# A nanobody against cytochrome b-c1 complex subunit 7

Target, cytochrome b-c1 complex subunit 7 from Mesangiospermae: MASLLKAFIDPKKNFLARMHMKAISTRLRRYGLRYDDLYDQYYSMDIKEAMNRLPREVVDARNQRLKRAMDLSMKHEYLPKDLQAVQTPFRGYLQDMLALG

Starting nanobody (VHH), numbered sequentially along the chain: EVQLVESGGGLVQPGGSLRLSCAASGFSISTYPMGWFRQAPGQEREFVAWINPYDGETYYSDSAKGRFTISRDNAKNTVYLQMNSLKPEDTGVYFCAKKDDDYNDYPPEYSWGQGTQVTVSS

Computed backbone of the complex, before any changes:
């Protein structure tokens, strides 16, 4: 289970952007993650600056999703299916800030 | 003002079908996750079906899978739940839900309709 979370954050998983969107959505939902949660502020200065502009509530929510995902991965569990269904893995919060520039 | 108005409930015999409608106003259903929950007396609301606007994916509870179909008509701003092969355990009040989406899900925040009663009785 740790390898699945690792697969989402590995920079060499660029071919995942070419995978069927449903498969990516399913994996993110299992751990309660959004695609934008996978960006690391150390990837580039643009990401670091975008992270610094986020409202506190957005940062806190991101951190809590990451903490929950790590806990699920350590337990070898997924979110309950009703919570998986209501996730919004492609609702961005960081890409909008990158566009503002 | 966000409003969700459910309709289409009623009394039906086991094995029958119903189609629920949720007319939405005050927002576009094309931009928000929408779904259906149900509640039997004395029970907590339980998830039934969900549709994600970003990829059009649909999700079902184990009890609904294979029998229920969620769909939407963006031009009418309406979400539907087609319920087939109904069973007495499907009895309850069915609520349309809109996920209030700038938040995480601890807990999820929803806007709800008033509900429509579905009764499956022999």
């Amino acid at each position: 289970m740790a390898s699945l979370l690792k697969a989402f954050i590995d920079p060499k998983k660029n071919f995942l952007a070419r995978m069927h969107m449903k498969a990516i959505s399913t994996r993110l939902r299992r751990y309660g993650l959004r695609y934008d949660d996978l960006y690391d502020q150390y990837y580039s200065m643009d990401i670091k600056e975008a992270m610094n502009r986020l409202p506190r509530e957005v940062v806190d929510a991101r951190n809590q999703r990451l903490k929950r995902a790590m806990d699920l991965s350590m337990k070898h569990e997924y979110l309950p299916k009703d919570l998986q269904a209501v996730q919004t893995p492609f609702r961005g919060y960081l890409q909008d800030m990158l566009a503002l520039g | 003002e966000v409003q969700l108005v459910e309709s289409g409930g009623g009394l039906v015999q086991p094995g029958g079908s119903l189609r629920l409608s949720c007319a939405a106003s005050g927002f576009s259903i094309s931009t928000y996750p929408m779904g259906w929950f149900r509640q039997a007396p004395g029970q907590e609301r339980e998830f039934v079906a969900w549709i994600n606007p970003y990829d059009g994916e649909t999700y079902y509870s184990d009890s609904a899978k294979g029998r229920f179909t969620i769909s939407r008509d963006n031009a009418k701003n309406t979400v539907y739940l087609q319920m087939n092969s109904l069973k007495p355990e499907d009895t309850g009040v069915y609520f349309c839900a809109k996920k209030d989406d700038d938040y995480n899900d601890y807990p999820p925040e929803y806007s709800w309709g008033q509900g429509t009663q579905v009764t499956v009785s022999s």

The site spanned helices and loops of the target, where arginines R29, R34, R68 and R91 surrounded a small nonpolar patch of L83, A85 and V86. The nanobody covered that patch with F47, W50, Y59 and P108, while aspartates in its CDR3 loop paired with target R68 and R91. Every substitution below was made in the nanobody and judged against the incumbent, the best design up to that point. All structures and binding effects were computed, not measured.

## 1. P33L and E109K

P33L with E109K, compared with the starting design, was predicted to reduce affinity. P33 in CDR1 had rested against target T88, whereas E109 in CDR3 had no steady partner. The variant could not be placed reliably, so the contacts did not reveal which substitution was costly.

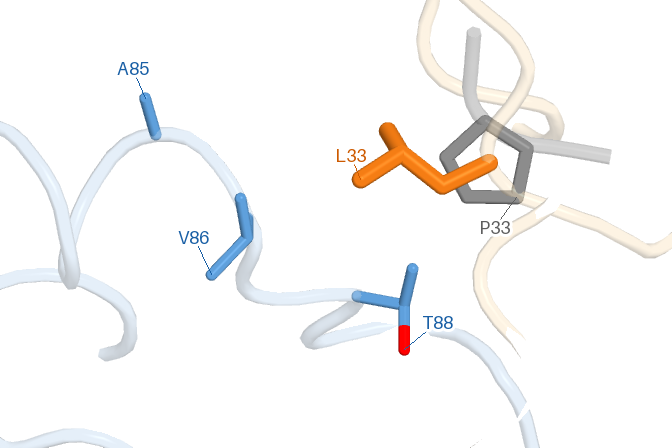
P33L near target A85, V86 and T88, with the old side chain gray, the new one orange and target residues blue. In every panel, a dashed line is a polar contact in that particular model; the text counts only contacts that most of the models share.

## 2. N104D

In the presence of N104D, predicted binding appeared diminished. N104 in CDR3 had touched target A61, and replacing its amide with a carboxylate left no dependable pose. An added negative charge was apparently not enough in itself, even at an arginine-rich site.

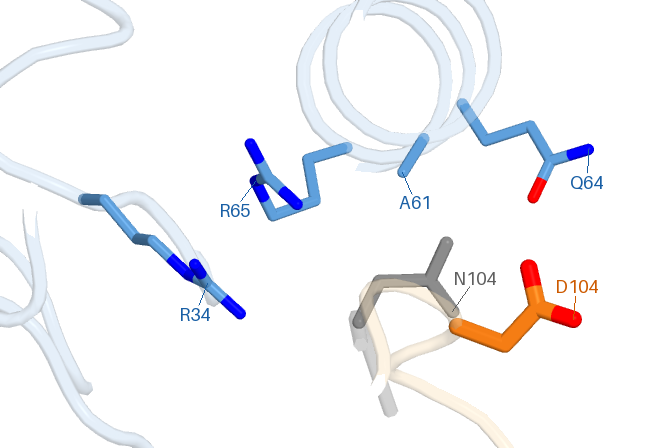
N104D with target R34, A61, Q64 and R65.

## 3. N52Q, K99R and D101G

Benchmarked against the incumbent, the N52Q, K99R and D101G variant ranked lower for predicted binding. N52 in CDR2 had only grazed the target, but in CDR3, K99 had hydrogen-bonded to the target V86 backbone and D101 had formed a salt bridge with target R91. Glycine cannot make that bridge, which may partly explain the uncertain pose.

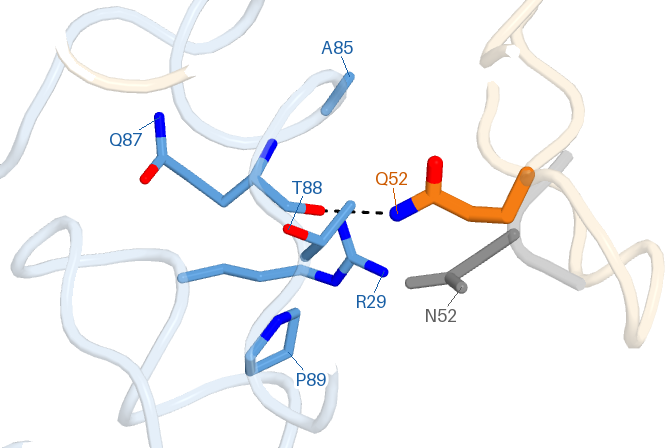
N52Q beside target R29, Q87, T88 and P89.

## 4. Y59L and D101N

Y59L with D101N was predicted to weaken affinity relative to the incumbent. Y59 in CDR2 had lain against target R29 and A85, hydrogen-bonding to the arginine. Leucine lacks its ring and hydroxyl, and asparagine lacks the charge that paired with target R91. Either loss could explain why no clear pose emerged.

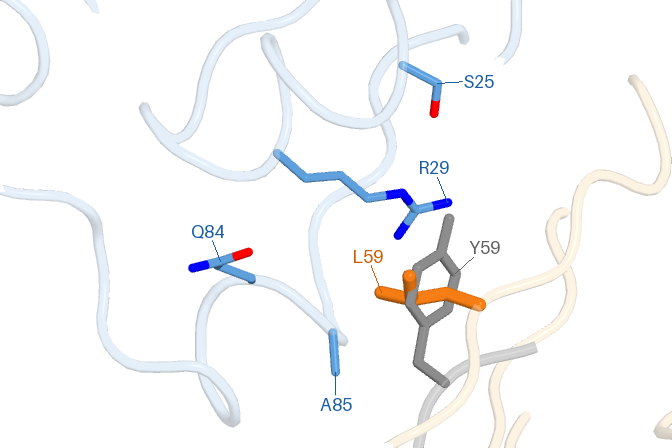
Y59L among target S25, R29, Q84 and A85.

## 5. P33A, D100E and N104D

With P33A, D100E and N104D present, modelled binding appeared weaker. P33 and N104 had contacted target T88 and A61 respectively, while D100 in CDR3 had no consistent partner. Removing the proline may have loosened CDR1, but the new placement was too uncertain to tell.

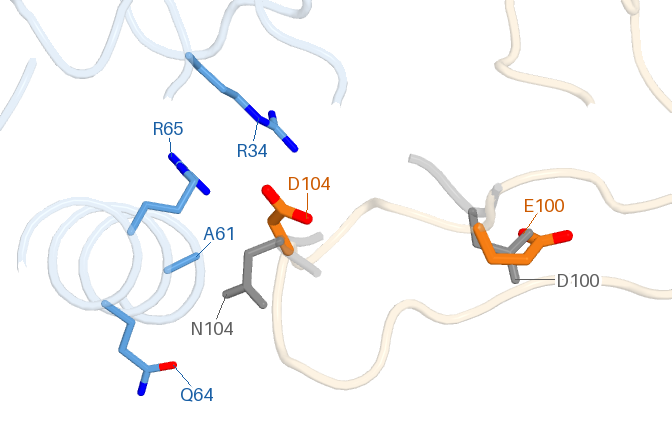
N104D and D100E, overlaid on the incumbent's pose, with target R34, A61, Q64 and R65.

## 6. N52S, Y59W and D105M

Against the incumbent, the N52S, Y59W and D105M variant ranked lower for computed binding. Methionine removed the charge that paired CDR3's D105 with target R68, tryptophan replaced the tyrosine bonded to target R29, and serine shortened a marginal side chain. Without a reliable pose, these effects could not be separated.

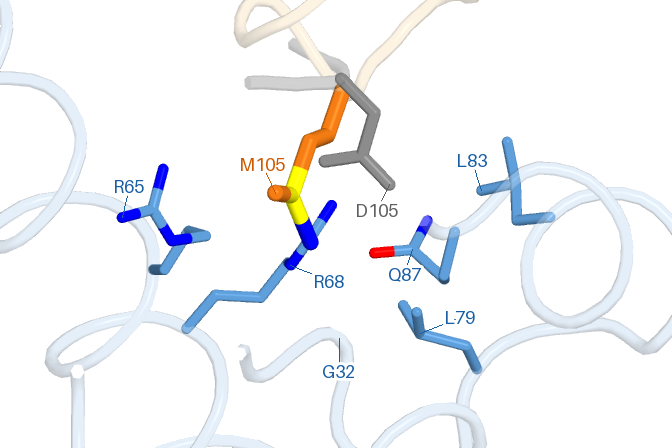
D105M near target R65, R68, L79 and L83.

## 7. N52Y and D55V

N52Y with D55V was predicted to lower affinity compared with the incumbent. Both CDR2 residues had only brushed the target, N52 at R29 and the Q87–P89 loop, and D55 at S25. Bulkier or less polar side chains may have suited this polar edge poorly, though no firm pose was available to show it.

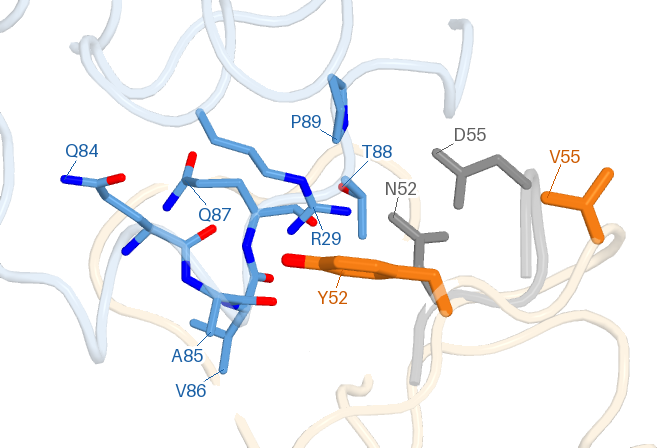
N52Y and D55V, superimposed on the incumbent's pose, near target R29 and Q84 through P89.

## 8. P33N, D55V and N104Y

In the presence of P33N, D55V and N104Y, computed binding appeared diminished. The variant gave up the proline against target T88 and the carboxylate near target S25, and put a large ring at the position that had met target A61. Its orientation was unresolved, leaving the cause open.

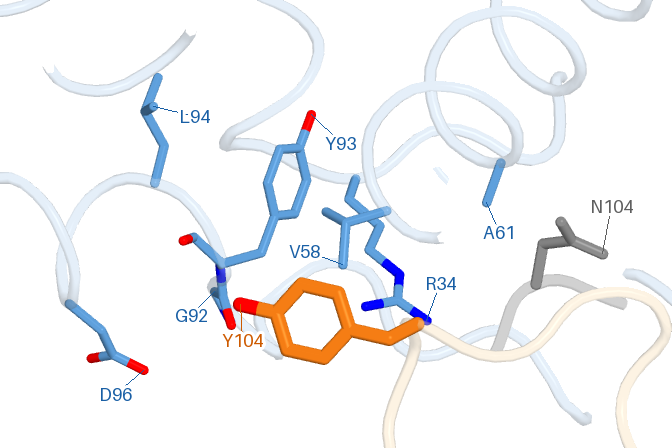
N104Y, laid onto the incumbent's pose, with target R34, V58, A61 and Y93.

## 9. K99V, N104E and D105T

The K99V, N104E and D105T variant ranked below the incumbent for predicted binding. Valine removed a positive charge close to target R34, but also the amine available to bond with the target V86 backbone. Threonine could not keep the salt bridge to target R68, and glutamate at 104 apparently did not compensate. No convincing pose remained.

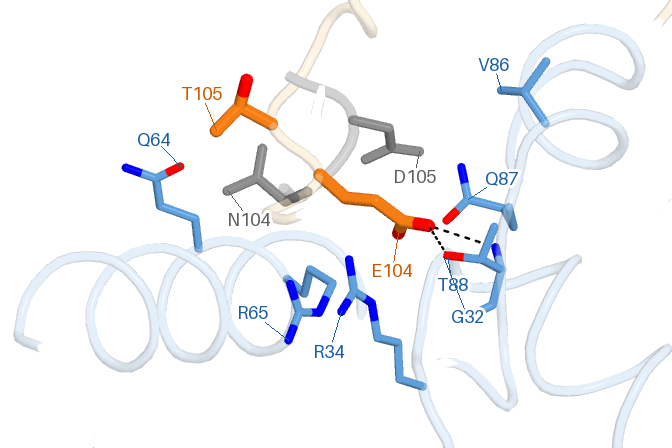
N104E and D105T with target R34, Q64, R65 and Q87.

## 10. Y59L, D101E and Y110R

Together, Y59L, D101E and Y110R were predicted to reduce affinity relative to the incumbent. They removed the ring against target R29, lengthened the acid paired with target R91, and made a CDR3 residue skimming target V86 positively charged. That charge may have been unwelcome at a basic site, but the new contacts were undefined.

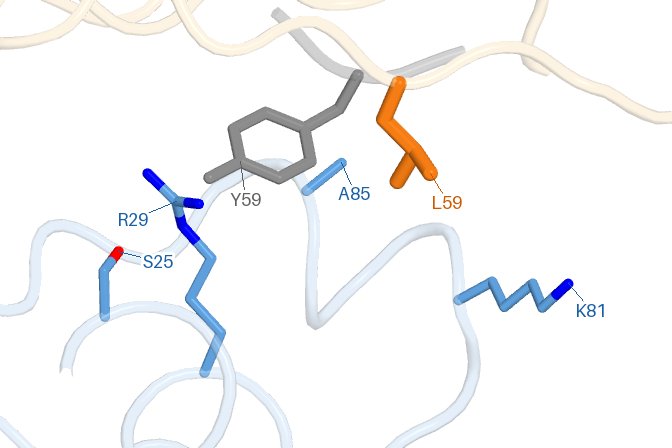
Y59L beside target S25, R29, K81 and A85.

## 11. N52Q, D101G and N104D

With N52Q, D101G and N104D, predicted binding appeared reduced. The acid facing target R91 was lost again, and N104D had already been unfavorable alone, so either could account for the poorly determined pose. The starting design remained the incumbent.

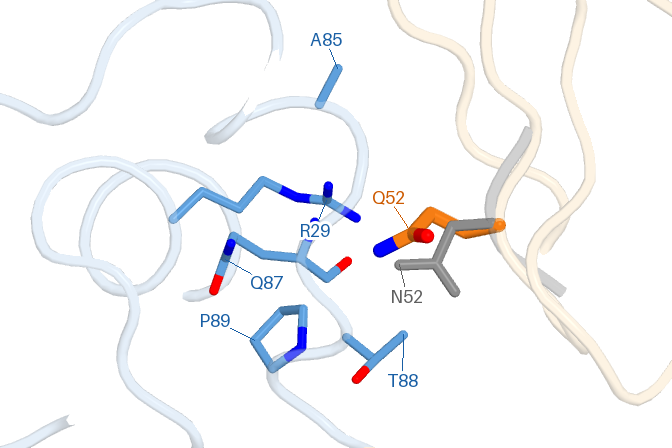
N52Q, overlaid on the incumbent's pose, near target R29, A85, Q87 and T88.

## 12. W50K, E57D and Y106L

Benchmarked against the incumbent, the W50K, E57D and Y106L variant ranked lower for modelled binding. W50 in CDR2 had covered target A85 and V86 and hydrogen-bonded to the A85 backbone. Nanobody E57 had only grazed target K22, and Y106 in CDR3 had leaned on target Q64. Lysine seemed a poor match for the nonpolar patch, although it was not tested alone and the variant had no trustworthy pose.

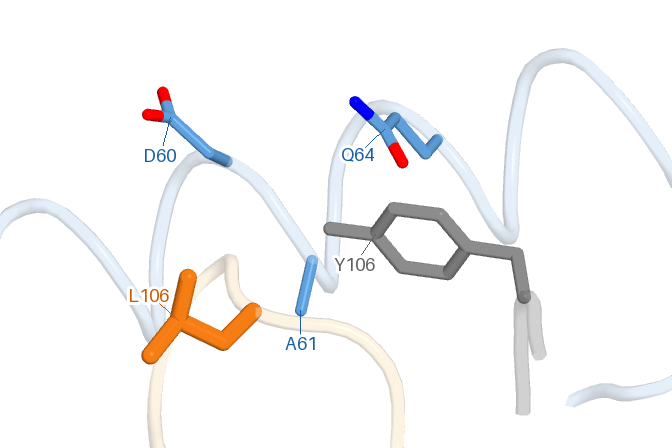
Y106L, superimposed on the incumbent's pose, with target D60, A61 and Q64.

## 13. Y59W, D102E and N104D

Y59W, D102E and N104D, compared with the incumbent, were predicted to enhance affinity, and all were carried forward. The nanobody shifted on the target. W59 lost the tyrosine's hydrogen bond but spread its larger ring across target K22, T26, R29 and A85. In CDR3, position 102 traded a salt bridge with target R91 for a backbone hydrogen bond to target R34. D104 left target A61 to form a salt bridge with R34, contact Q87, hydrogen-bond to the side chain and backbone of T88, and make a backbone hydrogen bond to R68.

Elsewhere, nanobody N52 settled against target T88 and Y103 against target A61, while framework F47 left target D82 and CDR2's Y54 left target T88 and R91. Since N104D had been unfavorable alone, its new role probably depended on one or both companions.

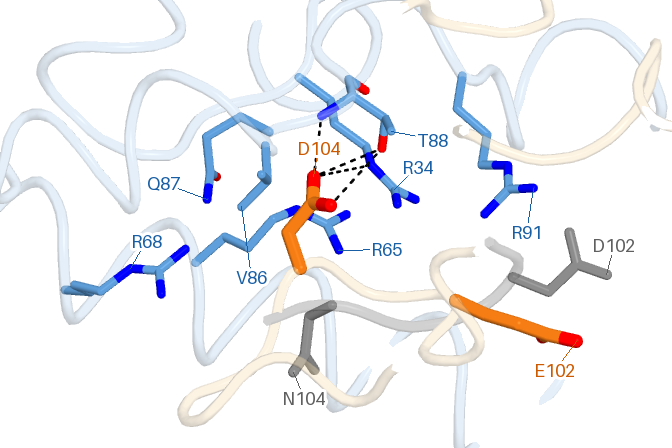
N104D and D102E with target R34, R68, Q87, T88 and R91.

## 14. N52D

In the presence of N52D, predicted binding appeared greatly enhanced, and this variant became the incumbent. N52 had hydrogen-bonded to the target Q87 backbone and touched T88, whereas D52 formed a salt bridge with target R29. Nanobody E57 lost its own bridge to that arginine and its hydrogen bond to target S25. Meanwhile, F47 regained target D82, and Y54 returned to target T88 and hydrogen-bonded to R91.

Here the gain belonged to a single substitution. Aspartate adds charge with almost no change in size, which plausibly satisfied target R29 while letting the surrounding aromatic residues reseat.

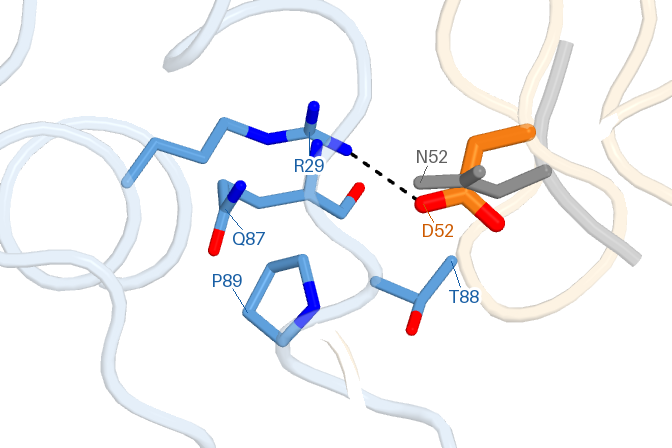
N52D beside target R29, Q87, T88 and P89.

## 15. Y32N and E109K

Against the incumbent, the Y32N and E109K variant ranked about equally for predicted binding and was not kept. Neither position 32 in CDR1 nor 109 in CDR3 touched the target consistently before or after, which probably explains why even a charge reversal was tolerated.

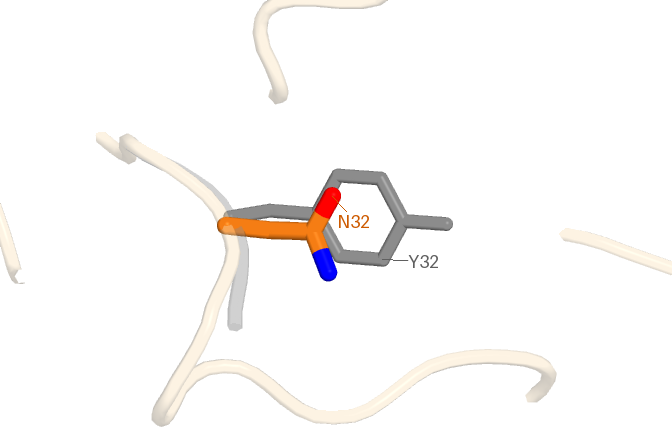
Y32N, with no target residue near enough to be drawn.

## 16. Y32N and Y106L

Y32N with Y106L was predicted to raise affinity over the incumbent, and both were retained. Position 32 still had no steady partner. Y106 had by now only skimmed target R68, whereas L106 nestled against both R68 and L83. A branched hydrocarbon suits a neighboring leucine and the aliphatic stem of an arginine, so Y106L was the likelier contributor. It was never tested alone, however, and had been part of the unfavorable combination in step 12.

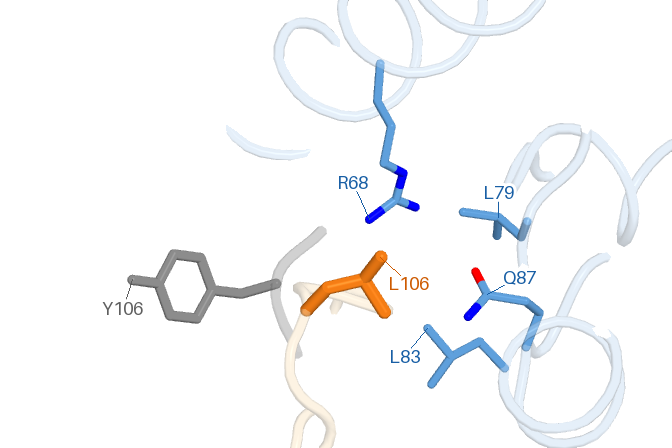
Y106L among target R68, L79, L83 and Q87.

## 17. W50V, K99Y and Y103W

With W50V, K99Y and Y103W present, modelled binding appeared sharply diminished. W50 had covered target A85 and V86, and K99 had bonded to the target V86 backbone. Y103 had lain along target E57, V58 and A61, with a hydrogen bond to that glutamate and a backbone hydrogen bond to target R65. Shrinking one well-seated side chain while enlarging two others probably spoiled the fit, as no credible pose survived.

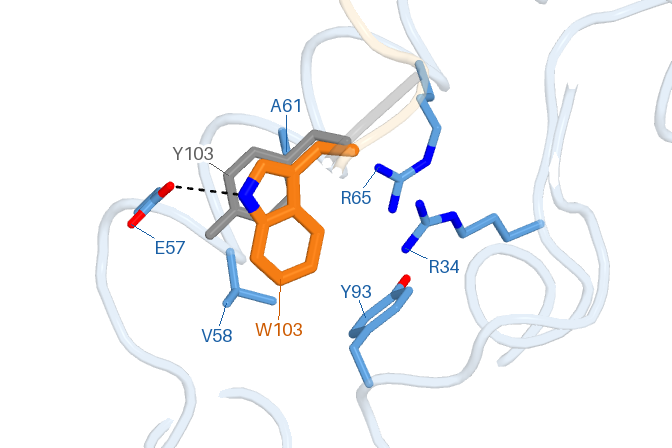
Y103W near target E57, V58, A61 and R65.

## 18. K99Y and E102D

Benchmarked against the incumbent, the K99Y and E102D variant ranked far lower for predicted binding. Tyrosine again displaced the lysine bonded to target V86. E102 had made a backbone hydrogen bond to target R34 despite lying near the like charge of target E57, and shortening it may have disturbed the loop. The pose was indeterminate, and although K99Y featured in both large losses, it was never isolated.

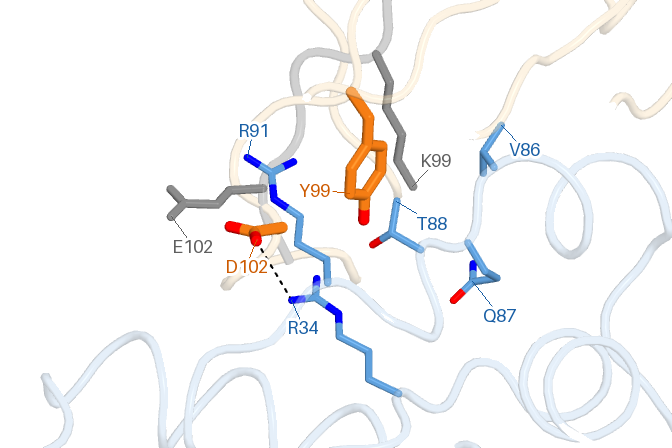
E102D and K99Y with target R34, V86, Q87, T88 and R91.

## The resulting design and what the target wants

The best design overall came from step 16: EVQLVESGGGLVQPGGSLRLSCAASGFSISTNPMGWFRQAPGQEREFVAWIDPYDGETWYSDSAKGRFTISRDNAKNTVYLQMNSLKPEDTGVYFCAKKDDEYDDLPPEYSWGQGTQVTVSS

It carried Y32N, N52D, Y59W, D102E, N104D and Y106L, had a confidently modelled interface, and ranked far above the starting nanobody for predicted binding.

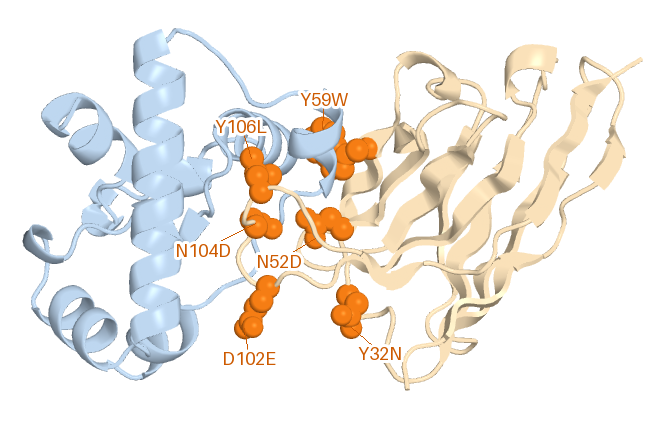
The whole final complex, with the target pale blue, the nanobody pale orange and side chains that differ from the start as orange spheres.

The predictions favored precisely placed acids facing the target's basic residues. The clearest case was nanobody D52 against target R29, joined in the final model by D55, while nanobody E57 paired with target K22. D104 engaged target R34 and T88, but was favored only in the company of W59 and E102.

Between these charges, the favored design used aromatic and aliphatic side chains. Nanobody F47, W50, L106 and P108 covered the target's L83, A85 and V86 patch, and W59 lay across target T26 and R29. P33 rested on target T88, while Y54 and Y103 combined ring packing with hydrogen bonds to target R91 and E57 respectively.

The predictions disfavored every combination that replaced nanobody P33, W50, D55, K99, D101, Y103 or D105, or put leucine at 59, although none of those substitutions was tested singly. On this evidence, a binder should keep its aromatic cover and the K99 bond to the target V86 backbone, and avoid trading its acids for neutral side chains.